Client: The surface this binder covers is a mostly helical patch, with adjoining loops and a little strand, on the bacterial motility quorum-sensing regulator MqsR. The binder is an 89-residue minibinder.

The target sequence is: MDEIKTVVARLGKMAFTQTALFNSLAMGLSADEAVGVILTLSRGMFYKSMTTHADHTLWQDVYHAPCRNGLTAYVKMTLRNGAVIIQFKEK

The starting binder is: DEDDMTVEEKEELHERNARKIIAIVRRDAAAVRSKAQARRFVAKAESFVEITEMFAANEKSPVSKRIKEDLTVFLKQQIKDIKKKYLGQ

Here is the predicted structure of the unmutated complex.
């Protein structure tokens, strides 16, 4: 968790894949609002960990996070060579 | 996951996302009633333009690139209309 927030605080929207960022706009969030969701994640929002389809040794963590607009975001992140937000979409 | 999507599946996702953004922006534009609301709408919509221009510039799929370019044009038109109606521009 803290590693992800450190990367996102440093990189902002550049810590998101293009598709994750585009999906967040499709939820009605600005890039800054989507970054803010990540920076305010808590351990209570954790949903599950899973492996990638292509590499079962590579873990991804999933969170369900409330957003300012009343929606809940399904957020998936990975720690492959630094944390990256790889999914951000309406739950 | 996105890494598992075909080019066609990604293009369909990009189209769905563009439609959702269009719907949200139309709803928000229709709700503007004051100069203050117009300024907030324009600020948010301008931030979307910056992102959609970047997405289009970096997009390799001609179909997805056009989707993002058309979305950018739509956003710019909404901004122009709200500025004219409420902000004297």
């Amino acid at each position: 968790m803290d590693e992800i927030k450190t990367v996102v605080a440093r990189l902002g929207k550049m810590a998101f894949t293009q598709t994750a960022l585009f999906n967040s706009l499709a939820m009605g969030l600005s890039a800054d609002e989507a970054v803010g969701v990540i920076l305010t994640l808590s351990r209570g929002m954790f949903y599950k960990s899973m492996t990638t389809h292509a590499d079962h040794t590579l873990w991804q963590d999933v969170y369900h996070a409330p957003c300012r607009n009343g929606l809940t975001a399904y957020v998936k992140m990975t720690l492959r060579n630094g944390a990256v937000i790889i999914q951000f979409k309406e739950k | 996951d996105e890494d598992d999507m075909t080019v066609e599946e990604k293009e369909e996702l990009h189209e769905r996302n563009a439609r959702k953004i269009i719907a949200i922006v139309r709803r928000d534009a229709a709700a503007v009633r004051s100069k203050a609301q117009a300024r907030r709408f324009v600020a948010k919509a301008e931030s979307f333009v910056e992102i959609t221009e970047m997405f289009a510039a970096n997009e390799k799929s001609p179909v997805s690139k056009r989707i993002k370019e058309d979305l950018t044009v739509f956003l710019k038109q909404q901004i122009k209309d709200i500025k004219k109606k409420y902000l004297g521009q």

How should I read the comparisons?

Consultant: Each design alters the best binder so far, the baseline, and is judged against it. However plausible, the structures and binding effects are all computed, not measured.

Client: Binder Ile21, in helix 1, rests against target Phe22, Leu25 and Ala26. Can you tell me if Ile21→Tyr improves binding over the baseline?

Consultant: No, predicted binding declines, so Ile21 stays. The design has no reliable placement on the target, leaving its contacts unknown. Tyrosine may be too bulky for a nonpolar spot that isoleucine fills well.

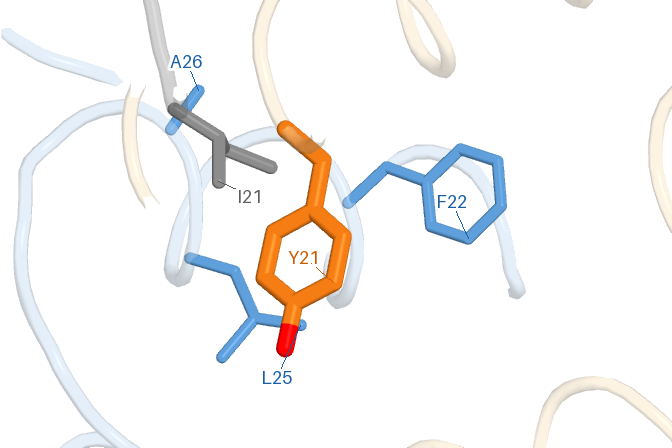
Ile21→Tyr beside target Phe22, Leu25 and Ala26, with the old side chain gray, the new one orange and target residues blue. Here and below, any dashes link polar atoms that lie close in one sampled model; the description keeps to bonds found in a majority of the models.

Client: Binder Asp4, in a loop, lies against target His53, while Ala18 in binder helix 1 grazes target Phe22. Does Asp4→Leu with Ala18→Tyr represent an improvement?

Consultant: No, a predicted regression, and neither is kept. No dependable bound arrangement emerges. A large ring replacing alanine could crowd target Phe22, but either substitution might be responsible.

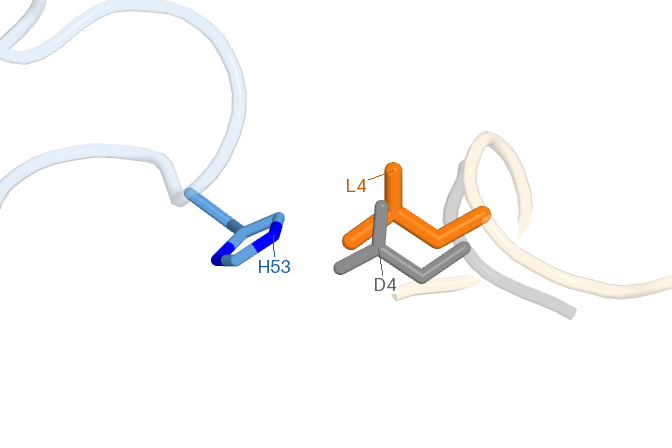
Asp4→Leu with target His53.

Client: Asn17, in binder helix 1, touches target Phe22, Asn23 and Ala26, and hydrogen-bonds to that Asn23. Is binding worse or better with Asn17→Leu?

Consultant: Better, as modelled, and this becomes the baseline. Leucine gives up the hydrogen bond but keeps the same neighbours, and binder Met54 gains contact with target Met14. A nonpolar side chain probably suits the phenylalanine ring and alanine methyl better than an amide does.

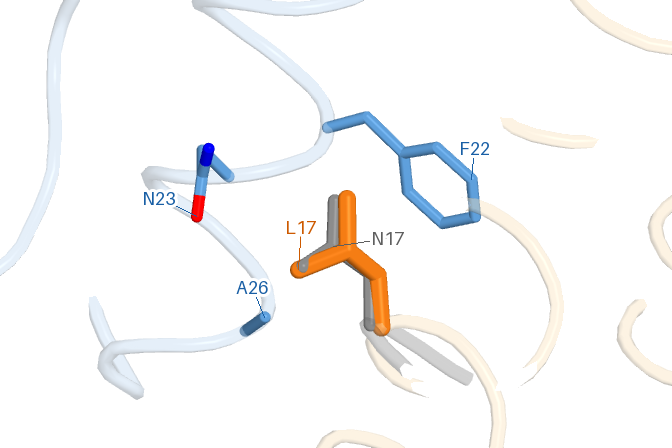
Asn17→Leu among target Phe22, Asn23 and Ala26.

Client: In binder helix 2, Phe48 leans on target Leu25, and Phe55 on target Gln18, Leu21 and Phe22. Does Phe48→Leu with Phe55→Arg bind less well than the baseline?

Consultant: Yes, far less well by prediction, so both are discarded. The binder finds no convincing position on the target. Burying a charge beside target Leu21 and Phe22 is a plausible cost, though shrinking binder residue 48 may also matter.

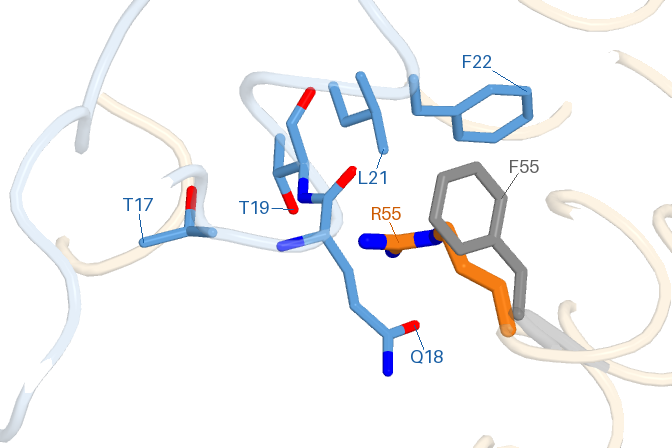
Phe55→Arg, overlaid on the earlier design's pose, with target Thr17, Gln18, Thr19, Leu21 and Phe22.

Client: Lys44, in binder helix 2, hydrogen-bonds to the backbone of target Gly28. Would one anticipate weaker binding from Lys44→Arg?

Consultant: No, comparable binding is expected, and lysine stays. Arginine keeps that bond and adds a salt bridge to target Glu33, while binder Glu2 loses its hold on target Thr19. The gain and loss may offset each other, or either positive side chain may simply serve.

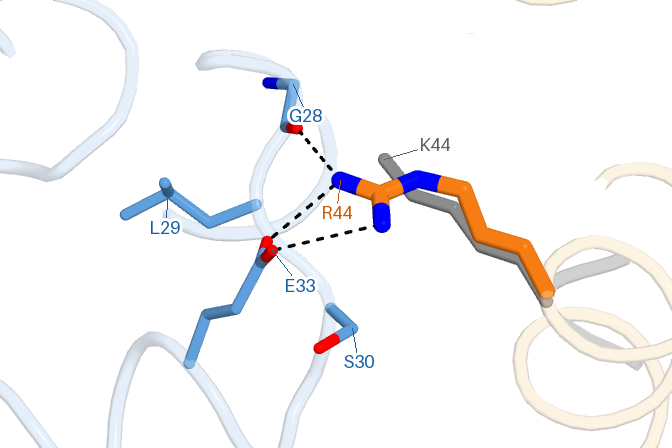
Lys44→Arg near target Gly28, Leu29, Ser30 and Glu33.

Client: Asp1, at the tip of the binder's opening loop, forms a salt bridge with target Lys76 and a hydrogen bond with target Gln87. Would you keep Asp1→Ala or drop it?

Consultant: Either way; predicted binding hardly shifts, so the baseline stands. Alanine only brushes those two residues. Polar bonds at a mobile chain end compete with water, which may be why they are worth so little.

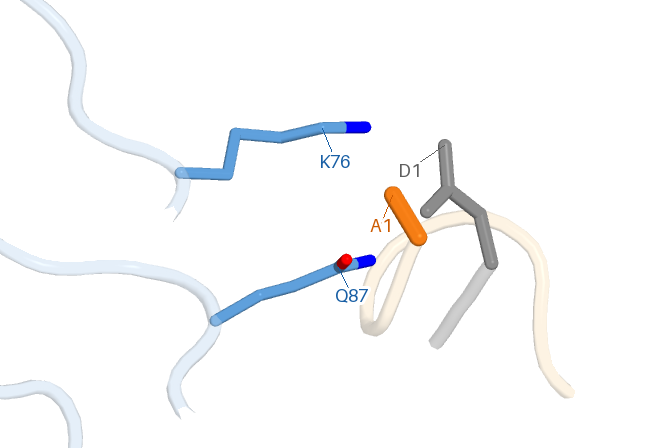
Asp1→Ala with target Lys76 and Gln87.

Client: The binder's loop residue Asp4 now just skims target His53, and binder Leu17 sits against target Phe22, Asn23 and Ala26. Compared with the baseline, does Asp4→Ala with Leu17→Tyr improve binding?

Consultant: No, computed binding declines, and neither carries forward. Ala4 has no lasting target contact, while Tyr17 keeps leucine's neighbours. Binder Lys44 and Glu50 gain salt bridges to target Glu33 and Lys13 respectively, and binder Ile51 reaches target Ala31. These added contacts do not explain the decline.

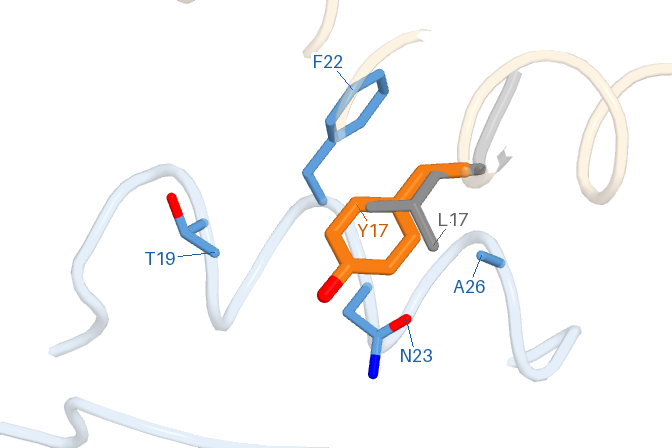
Leu17→Tyr beside target Thr19, Phe22, Asn23 and Ala26.

Client: Binder Leu17 therefore still touches target Phe22, Asn23 and Ala26 from helix 1. Is Leu17→Pro an improvement?

Consultant: No, the prediction is a regression, so leucine remains. Proline touches only target Phe22. Binder His14 loses contact with that ring, and binder Glu2 with target Thr19. Proline lacks the backbone hydrogen that helical bonding needs, so it probably distorts this stretch as well as covering less surface.

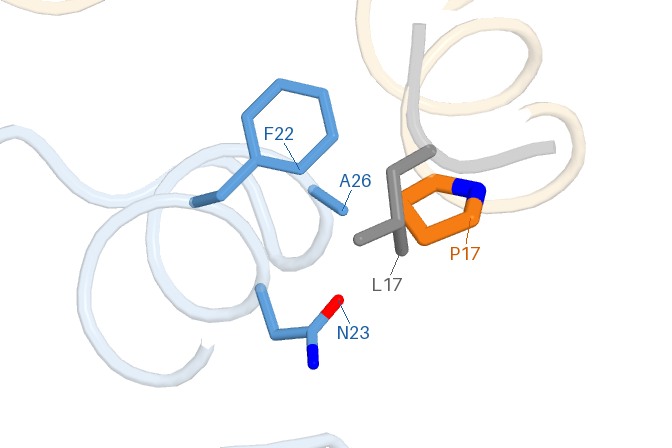
Leu17→Pro with target Phe22, Asn23 and Ala26.

Client: Ile51, in binder helix 2, contacts target Lys13, Leu21 and Leu25. Is binding worse or better with Ile51→Thr?

Consultant: Better in the prediction, and Thr51 joins the baseline. It keeps both target leucines but leaves target Lys13, which forms a salt bridge with binder Glu50. Binder Lys44 also pairs with target Glu33, and binder Phe48 reaches target Ser30. The smaller branched side chain may let helix 2 settle more comfortably. Both bridges also appear in an earlier, weaker design, so they alone guarantee nothing.

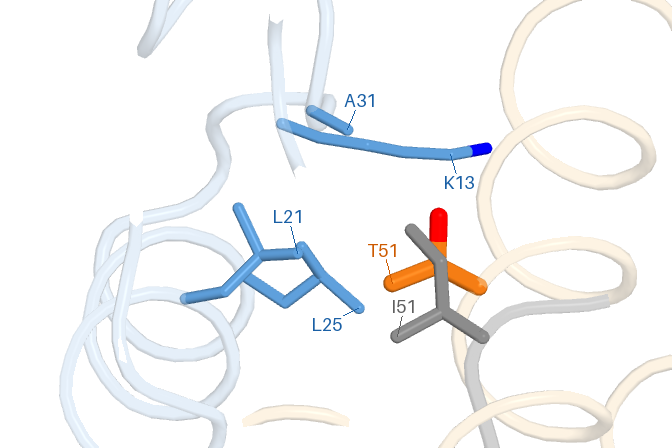
Ile51→Thr among target Lys13, Leu21, Leu25 and Ala31.

Client: Binder Phe55 presses on target Gln18, Leu21 and Phe22, while binder Glu59, in the loop after helix 2, has no consistent partner. Does Phe55→Leu with Glu59→Ile bind less well than the baseline?

Consultant: No, it is predicted to bind better, and both carry forward. Leu55 retains target Gln18 and Phe22, Ile59 meets that Gln18, and binder Asn58 gains a backbone hydrogen bond with it. Binder His14 also reaches target Thr19, and binder Met54 target Lys13. The end of the helix may fit more closely around the glutamine, but neither substitution can be credited alone.

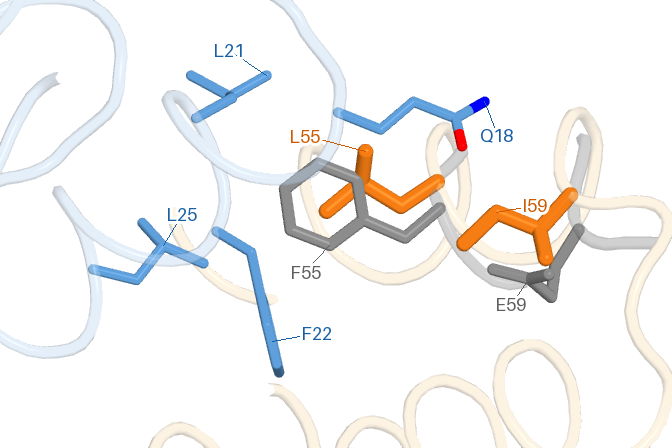
Phe55→Leu and Glu59→Ile with target Gln18, Leu21, Phe22 and Leu25.

Client: Lys68 and Leu71, in binder helix 3, both lie against target Phe22. Would one anticipate weaker binding from Lys68→Leu with Leu71→Phe?

Consultant: Yes, far weaker binding is expected, and both are set aside. Leu68 still touches the ring, but Phe71 makes no stable target contact. Binder His14 slips off target Thr19 and binder Ile24 off target Gly28, despite gains such as a salt bridge from binder Lys20 to target Glu90. Phenylalanine may fit poorly and shift the helices, though losing the lysine could contribute.

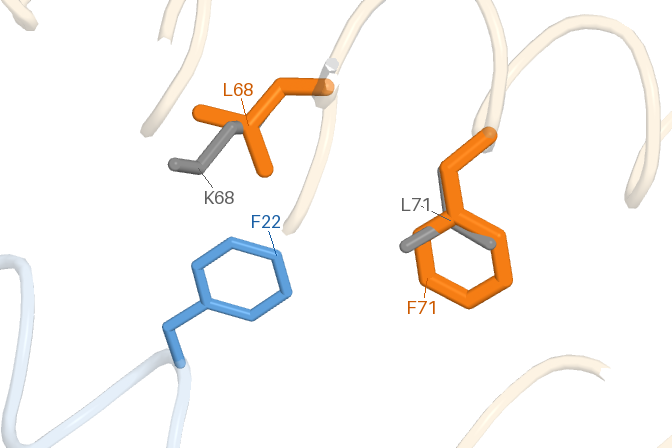
Lys68→Leu and Leu71→Phe with target Phe22.

Client: Back in helix 1, binder Leu17 contacts target Phe22, Asn23 and Ala26. Would you keep or drop Leu17→Tyr on its own?

Consultant: Drop it; modelled binding suffers. Tyrosine keeps those contacts and even hydrogen-bonds to target Asn23, as the original asparagine does. Both trail leucine, suggesting that a compact nonpolar fit matters more here than that bond.

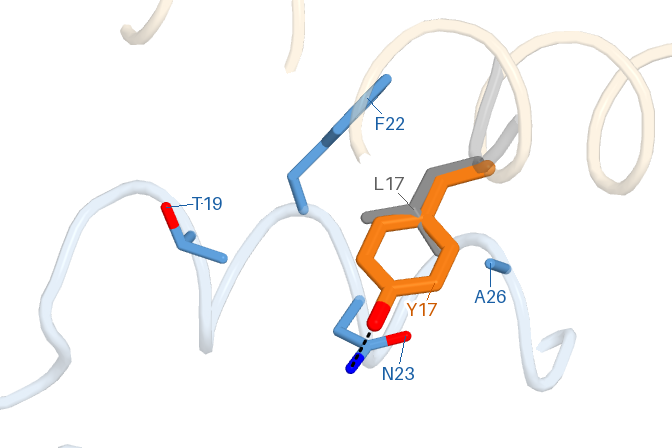
Leu17→Tyr among target Thr19, Phe22, Asn23 and Ala26.

Client: Ser47, in binder helix 2, lightly touches target Ser30 and Ala31. Can you tell me if Ser47→Ala improves on the baseline?

Consultant: No, predicted binding is on a par, and serine stays. Alanine just grazes target Ser30, so the hydroxyl seems to add little at this edge.

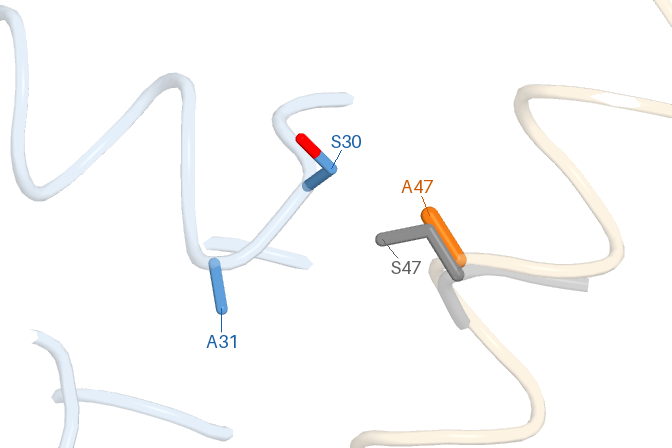
Ser47→Ala near target Ser30 and Ala31.

Client: Ile24, in binder helix 1, rests on target Ala26 and Gly28, and binder Leu55 on target Gln18 and Phe22. Does Ile24→Asn with Leu55→Tyr represent an improvement?

Consultant: No, a large predicted regression, so the baseline holds. Asn24 hydrogen-bonds to the backbone of target Ala26. Tyr55 bonds to the backbone of target Phe16 and touches target Gln18 and Leu21, but leaves Phe22. Binder Asn58 also loses its bond to target Gln18. The new hydrogen bonds probably fail to repay the lost nonpolar packing, though the two substitutions cannot be judged separately.

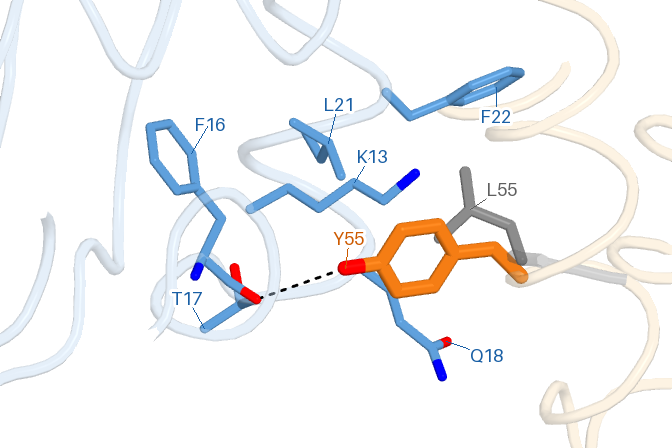
Leu55→Tyr with target Lys13, Phe16, Thr17, Gln18, Leu21 and Phe22.

Client: Lys20, in binder helix 1, scarcely reaches target Ala26 and Glu90, and binder Ile59 lies on target Gln18. Is binding worse or better with Lys20→Glu plus Ile59→Asn?

Consultant: Neither; it is computed to be about the same, and the pair is not adopted. Glu20 brushes target Ala26, while Asn59 touches and hydrogen-bonds to target Gln18. The backbone bond to that glutamine passes from binder Asn58 to Leu55. Both substituted positions appear tolerant, unless their effects cancel.

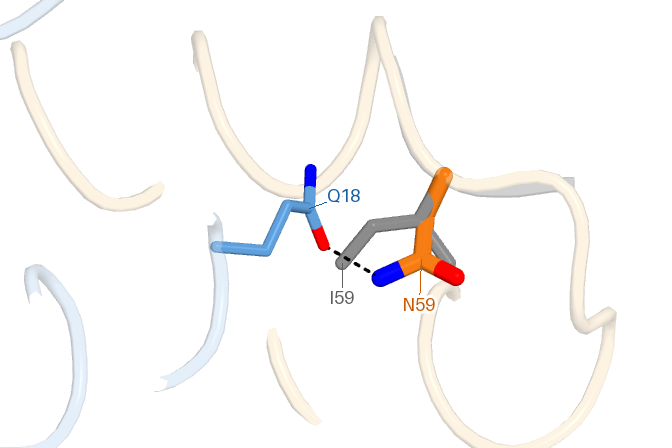
Ile59→Asn beside target Gln18.

Client: Glu2, in the binder's opening loop, touches and hydrogen-bonds to target Thr19, and binder Leu55 contacts target Gln18 and Phe22. Does Glu2→Asn with Leu55→Glu bind less well than the baseline?

Consultant: Yes, much less well in the prediction, and both are dropped. There is no trustworthy bound structure to inspect. As with arginine, a charge at binder position 55 may be costly to bury beside target Phe22, but each charge comes with a second substitution.

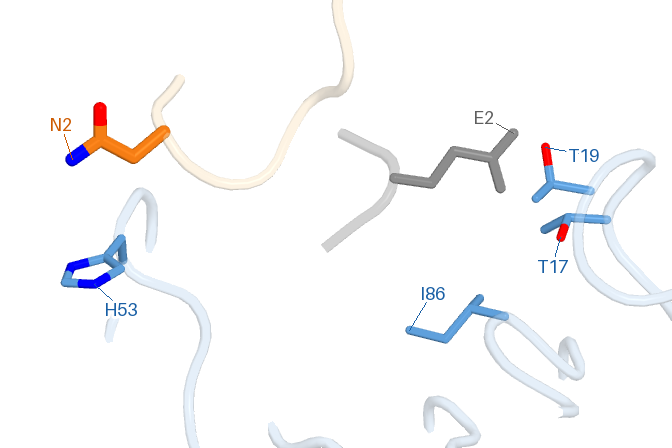
Glu2→Asn, overlaid on the earlier design's pose, with target Thr17, Thr19, His53 and Ile86.

Client: The binder's loop residue Ile59 rests against target Gln18. Would one anticipate weaker binding from Ile59→Ser?

Consultant: No, comparable binding is expected, and isoleucine stays. Serine hydrogen-bonds to target Gln18, as do binder Lys68 and the backbone of binder Leu55. Binder Asn58 loses its bond there, and binder His14 leaves target Thr19. The glutamine apparently accepts either packing or polar partners.

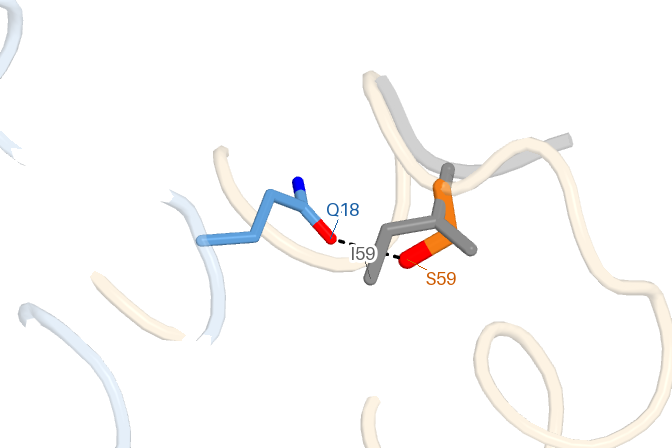
Ile59→Ser with target Gln18.

Client: Which design is best overall?

Consultant: The one carrying Asn17→Leu, Ile51→Thr, Phe55→Leu and Glu59→Ile. It is predicted to bind far better than the start, with a confidently modelled interface.

Its sequence is: DEDDMTVEEKEELHERLARKIIAIVRRDAAAVRSKAQARRFVAKAESFVETTEMLAANIKSPVSKRIKEDLTVFLKQQIKDIKKKYLGQ

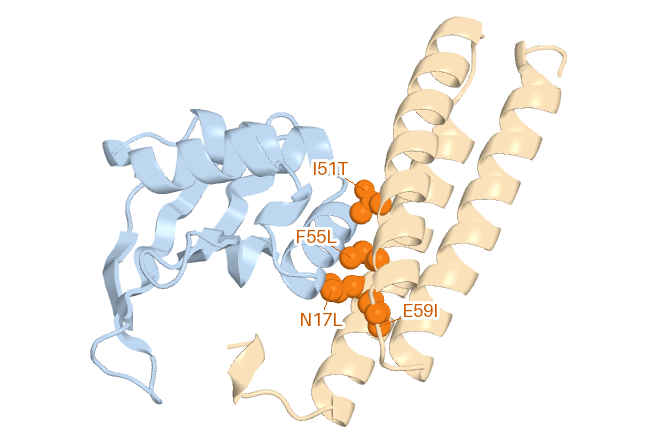
The whole final complex, with the target pale blue, the binder pale orange and side chains that differ from the start as orange spheres.

Client: What does this target want from a binder?

Consultant: The predictions favor a close, largely nonpolar cover over target Phe22, Leu25 and Ala26. Binder Leu17, Ile21, Leu55 and Leu71 surround the phenylalanine along with His14 and Lys68, while binder Ile24 and Phe48 extend the cover toward target Gly28. Moderate size does well: leucine at binder position 17, isoleucine at 21, the smaller threonine at 51, and leucine at 55, whose gain comes jointly with the change at 59.

Around that core, binder Lys44 and Glu50 pair with target Glu33 and Lys13, and binder Glu2 and His14 hydrogen-bond to target Thr19. Parts of the binder's rim look permissive: lysine or arginine serves at 44, alanine is tolerated at 1 and 47, and 59 can meet target Gln18 with either a nonpolar or a small polar side chain.

The predictions disfavor tyrosine at binder positions 17 and 21, and proline at 17. On the less certain evidence of paired substitutions, they also disfavor a charge or tyrosine at 55, a bulky ring at 18 or 71, and asparagine at 24. Overall, they favor preserving the nonpolar fit over adding hydrogen bonds or salt bridges at its expense.